How does an antibody grip a patch where greasy side chains lie among positive charges? This site on an HPt domain-containing protein from Bacillota mixes methionine, phenylalanine and leucine with lysine and arginine, across helices and a short loop. All complexes here are computer models, and the binding outcomes drawn from them are predictions, not measurements.

Target: MGNFKSVFEAYGGDYDVTMSRFMGKETLYMKILGMMFQDENLKKLGTAIEENDLDAAFEAAHTLKGVAGNLGLTPFYDSVCRIVEPIRNREEREDYTQMYQEIQDEFSRVDELWKELSALGN

Starting antibody Fv: VH: QVQLVQSGAEVKKPGASVKVSCKASGYTFTDYDINWVRQATGQGLEWMGWINPKNGKTGYAQKFQGRVTMTRNTSISTAYMELSSLRSEDTAVYYCARDHDDDDNLALAYWGQGTTVTVSS VL: QSVLTQPPSVSAAPGQKVTISCSGSSSIVVPDFVSWYQQLPGTAPKLLIYDANKRASGIPDRFSGSKSGTSATLGITGLQTGDEADYYCGTLILDGMVSLVFGGGTKLTVL

Binder residues are marked HC (heavy chain) or LC (light chain) and numbered sequentially along each chain; unmarked residues are the target's. The parent sequence is the best design so far.

Q: Evaluate the effect of HC D104W on predicted affinity.

A: Predicted affinity decreases, so the parent sequence stays. In CDR-H3, tryptophan trades aspartate's salt bridge to K31 for added packing on M35. The HC D99 bridge to K25 and the LC D32 contact with M35 also disappear, suggesting that its bulk disturbs the fit.

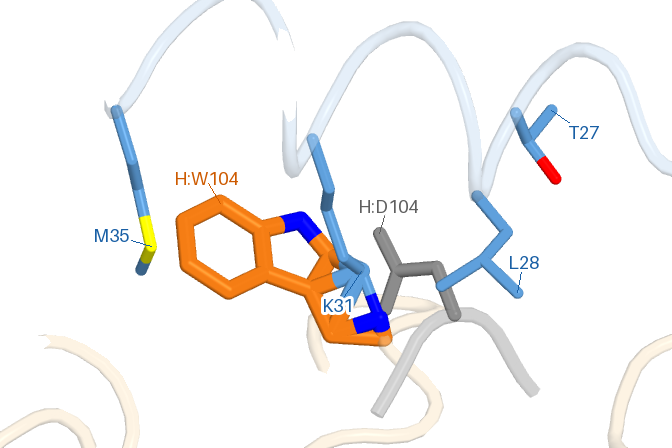
HC D104W near K31 and M35, with the old side chain gray, the new one orange and target residues blue. These views use one predicted model apiece and draw its polar contacts as dashes; the text goes by what most predictions agree on, which may be fewer bonds.

Q: Is the HC W50K design expected to bind more tightly than the parent sequence?

A: No, about as tightly, and it is not kept. Lysine rests against M23 as the CDR-H2 tryptophan does. Its charge lies near K25, but its hydrocarbon stem may be an adequate substitute for the ring.

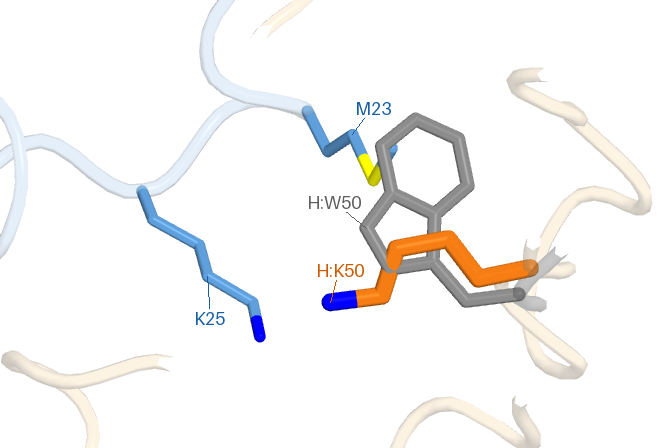
HC W50K beside M23 and K25.

Q: After HC D104T and LC L92I, does predicted binding go down?

A: No, it stays level; neither is adopted. Threonine leaves K31 for T27, while isoleucine in CDR-L3 firms up a faint contact with I32. Either the lost salt bridge is dispensable or the new packing offsets it.

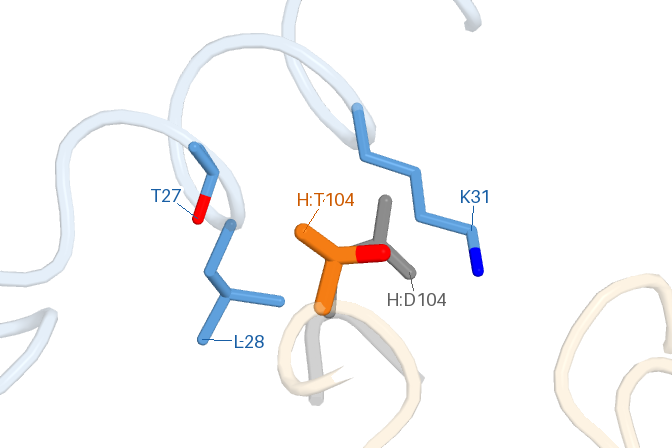
HC D104T with T27, L28 and K31.

Q: With HC L106F, does the modelled binder attach better?

A: No, about as before, so leucine stays. This CDR-H3 leucine lies against L28, whereas phenylalanine finds no lasting contact. That packing apparently contributes little.

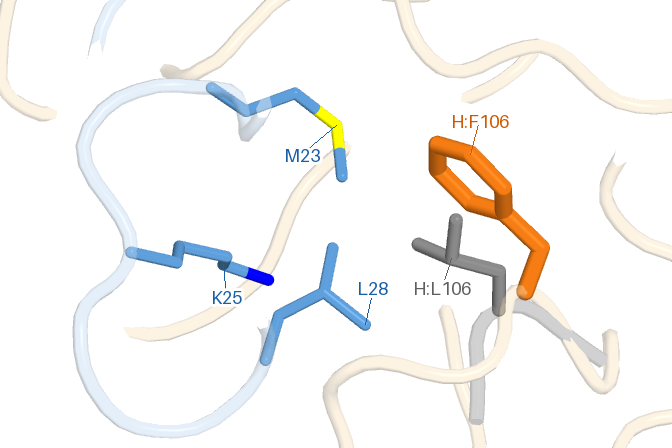
HC L106F with M23, K25 and L28.

Q: How is LC D51S predicted to fare against the parent sequence?

A: About equally, and it is set aside. Serine removes a CDR-L2 salt bridge to K31, perhaps cheaply because HC D104 also pairs with that lysine.

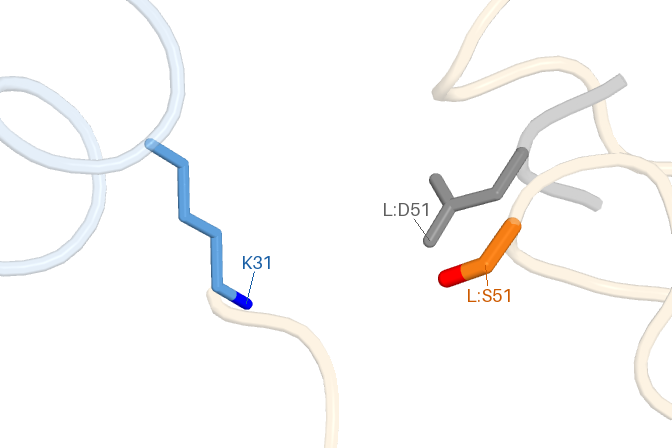
LC D51S beside K31.

Q: Evaluate the effect of LC V98I on computed affinity.

A: Computed affinity increases, and this becomes the parent sequence. The CDR-L3 residue keeps its backbone hydrogen bond with R21 and its contact with F22. Isoleucine, one carbon larger, also reaches L28, probably filling spare hydrophobic space.

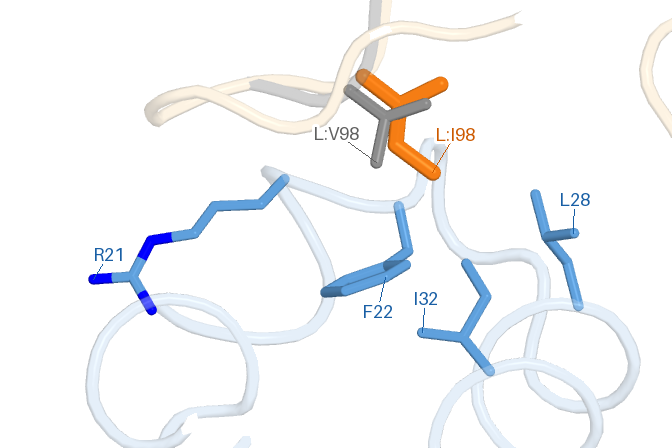
LC V98I among R21, F22, L28 and I32.

Q: Is the design with HC D33N and LC I98L predicted to bind more tightly?

A: Yes, more tightly, and both carry forward. Asparagine in CDR-H1 gives up a salt bridge to K25 and only grazes that residue and M23. Leucine keeps isoleucine's contacts with R21, F22 and L28. These contacts do not explain the gain, and neither mutation can be credited alone.

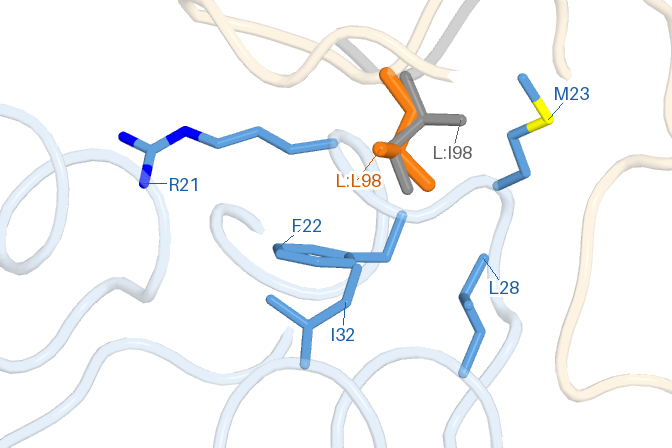
LC I98L among R21, F22, M23, L28 and I32.

Q: After LC F33W and LC L94Q, does predicted binding go down?

A: Yes, sharply, and both are dropped. In the parent sequence, LC F33 in CDR-L1 nestles among L28, K31, I32 and M35, while LC L94 in CDR-L3 meets F22 and N70. The mutant cannot be placed reliably on the target. Crowding by the larger ring, a polar amide on a greasy surface, or both could be responsible.

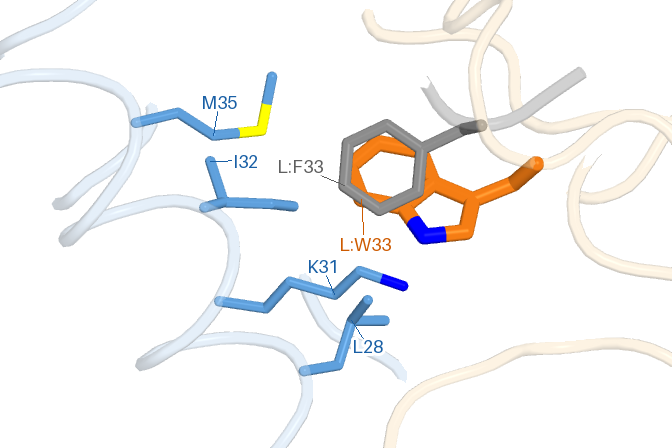
LC F33W with L28, K31, I32 and M35.

Q: With HC L106A, does the modelled binder attach better?

A: Yes, it attaches better and becomes the parent sequence. Leucine by now touches M23, K25 and L28; alanine touches only M23. HC N33 gains a hydrogen bond to the M23 backbone, HC N105 a backbone hydrogen bond to K25, and HC K57 a salt bridge to D16, although LC L94 loses its bond to N70. A small residue plausibly lets the heavy chain settle closer than leucine or phenylalanine allows.

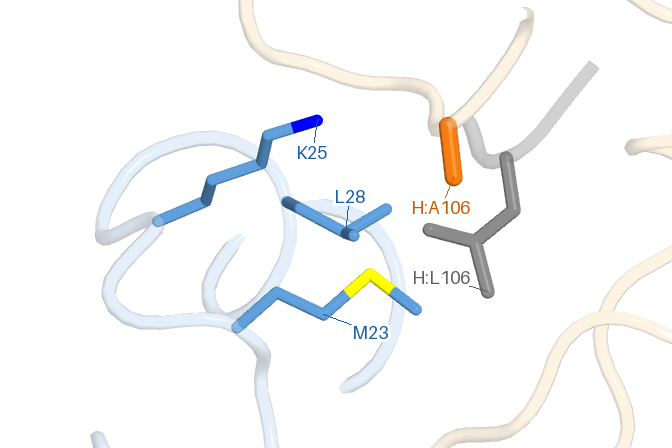
HC L106A with M23, K25 and L28.

Q: How is LC M97E predicted to fare against the parent sequence?

A: It fares worse, so methionine stays. Both CDR-L3 side chains lean on R21, but glutamate forms no salt bridge despite its opposite charge. HC A106 and LC L92 lose touch with M23, which may reflect an unfavorable shift.

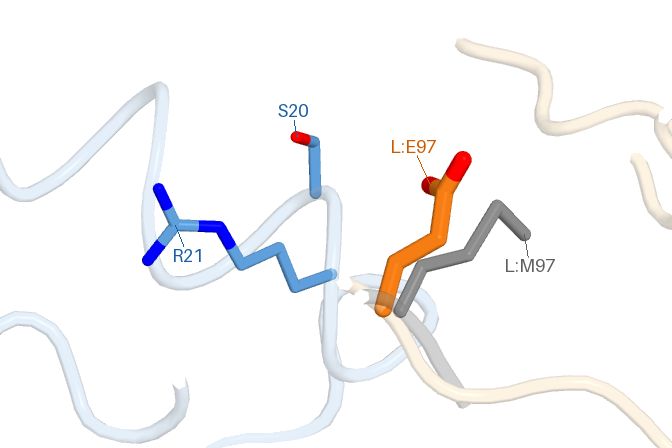
LC M97E beside S20 and R21.

Q: Evaluate the effect of HC N33Y with HC D103S on predicted affinity.

A: Predicted affinity decreases greatly; neither is kept. In the parent sequence, HC N33 bonds to the M23 backbone, and HC D103 in CDR-H3 hydrogen-bonds with T27 and the L28 backbone. No trustworthy arrangement emerges for the mutant. Tyrosine may be too large or serine too short, but their effects cannot be separated.

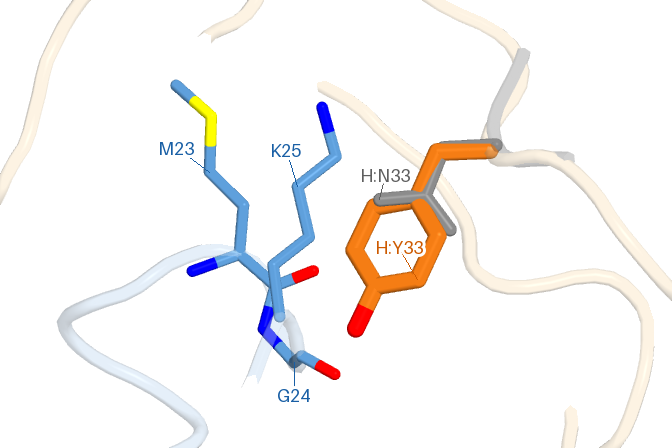
HC N33Y, laid onto the parent's pose, near M23, G24 and K25.

Q: Is LC G96K expected to bind more tightly than the parent sequence?

A: No, about as tightly, so glycine stays. This CDR-L3 position keeps its backbone hydrogen bond to N70, and the lysine side chain adds no contact. LC L92 slips off M23 at no evident cost.

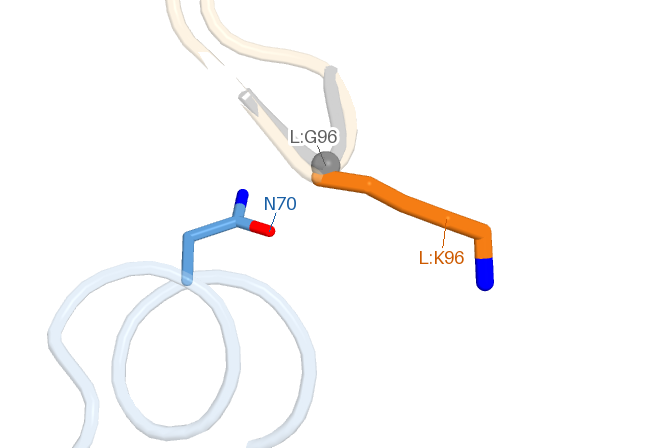
LC G96K beside N70.

Q: After LC G96D and LC L98I, does predicted binding go down?

A: Yes, it goes down, and the parent sequence stands. The N70 bond passes from the mutated glycine position to LC D95. Isoleucine still touches R21 and F22 but lacks leucine's backbone bond with R21 and its present reach to M23, L28 and I32. Other packing on F22 and M23 also disappears. CDR-L3 seems to shift, though either mutation could cause that.

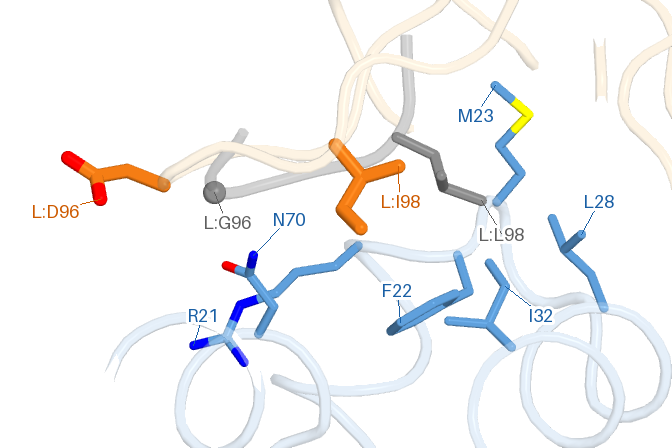
LC L98I and LC G96D with R21, F22, M23, L28, I32 and N70.

Q: With LC I28K and LC V30L, does the modelled binder attach better?

A: Yes, it attaches better, and both CDR-L1 mutations are adopted. Neither LC I28 nor LC K28 holds a target contact. LC V30 rests on M35, whereas LC L30 merely brushes I32. LC L94 newly reaches M36, so the benefit may be indirect, and it cannot be assigned to either mutation.

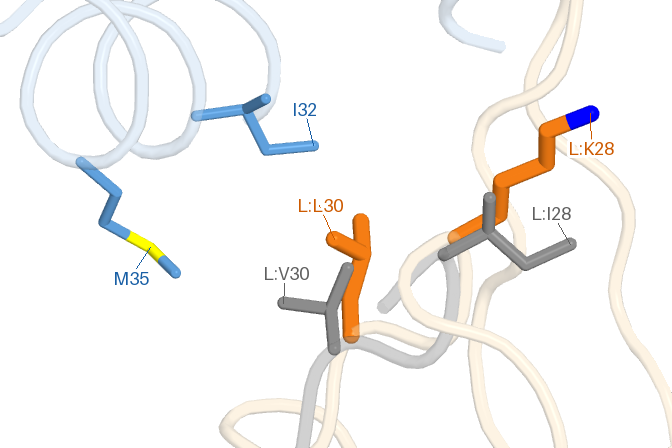
LC V30L and LC I28K with I32 and M35.

Q: How is LC N53S predicted to fare against the parent sequence?

A: About equally, and it is not retained. Neither side chain at this CDR-L2 position engages the target steadily, which probably explains the indifference.

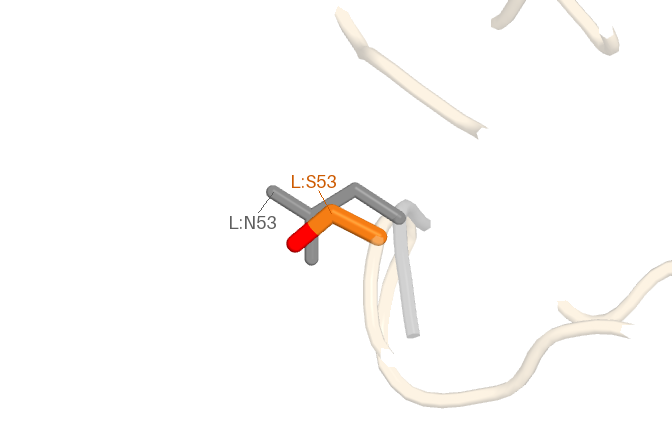
LC N53S, with no target residue close enough to draw.

Q: Evaluate the effect of LC M97Q with LC L100V on computed affinity.

A: There is no discernible effect, so the parent sequence stays. Glutamine lies against R21 like methionine, and valine in CDR-L3 skims M23 like leucine. LC L92 again leaves M23. The contrast with LC M97E hints that negative charge, more than polarity, is unwelcome there.

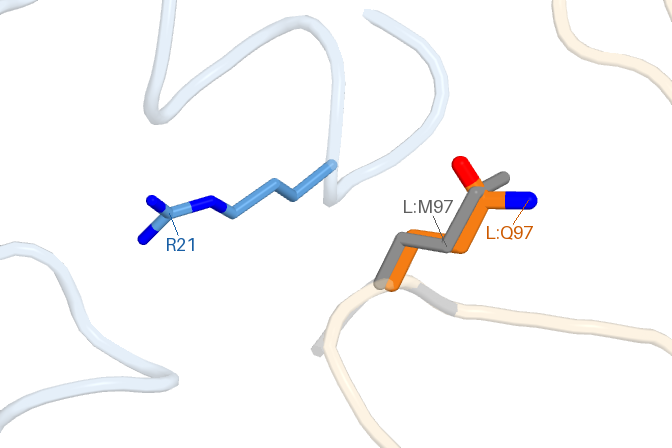
LC M97Q beside R21.

The best design overall carries HC D33N, HC L106A, LC I28K, LC V30L and LC V98L. Its interface is confidently modelled, and it is predicted to bind far better than the start.

Final sequence: VH: QVQLVQSGAEVKKPGASVKVSCKASGYTFTDYNINWVRQATGQGLEWMGWINPKNGKTGYAQKFQGRVTMTRNTSISTAYMELSSLRSEDTAVYYCARDHDDDDNAALAYWGQGTTVTVSS VL: QSVLTQPPSVSAAPGQKVTISCSGSSSKVLPDFVSWYQQLPGTAPKLLIYDANKRASGIPDRFSGSKSGTSATLGITGLQTGDEADYYCGTLILDGMLSLVFGGGTKLTVL

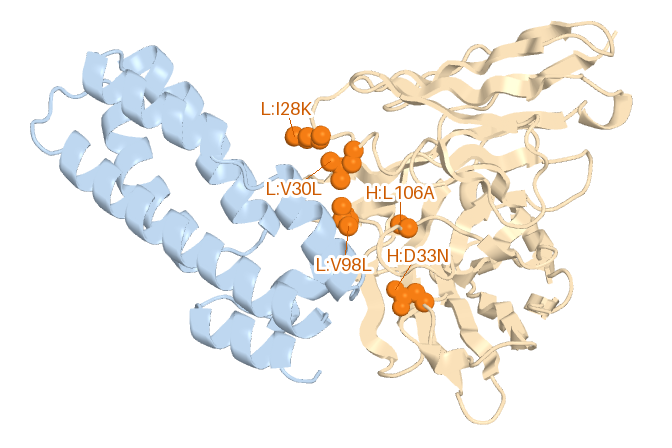
The final complex, with the target pale blue, the binder pale orange and side chains that differ from the start as orange spheres.

The predictions favor hydrophobic side chains fitted to the target's greasy patch: LC F33 over L28, I32 and M35, LC L94 against F22 and M36, and LC L98 reaching farther than valine while its backbone bonds with R21. They also favor a small residue at HC 106, with polar neighbors HC N33, HC D103 and HC N105 hydrogen-bonding along the stretch from M23 to L28.

Complementary charges meet D16, K25 and K31, although an individual bridge to K31 appears expendable. The predictions discourage tryptophan at HC 104, glutamate at LC 97, and LC G96D combined with LC L98I. The steepest predicted losses come from pairing LC F33W with LC L94Q, or HC N33Y with HC D103S, which argues for preserving size and polarity at those positions.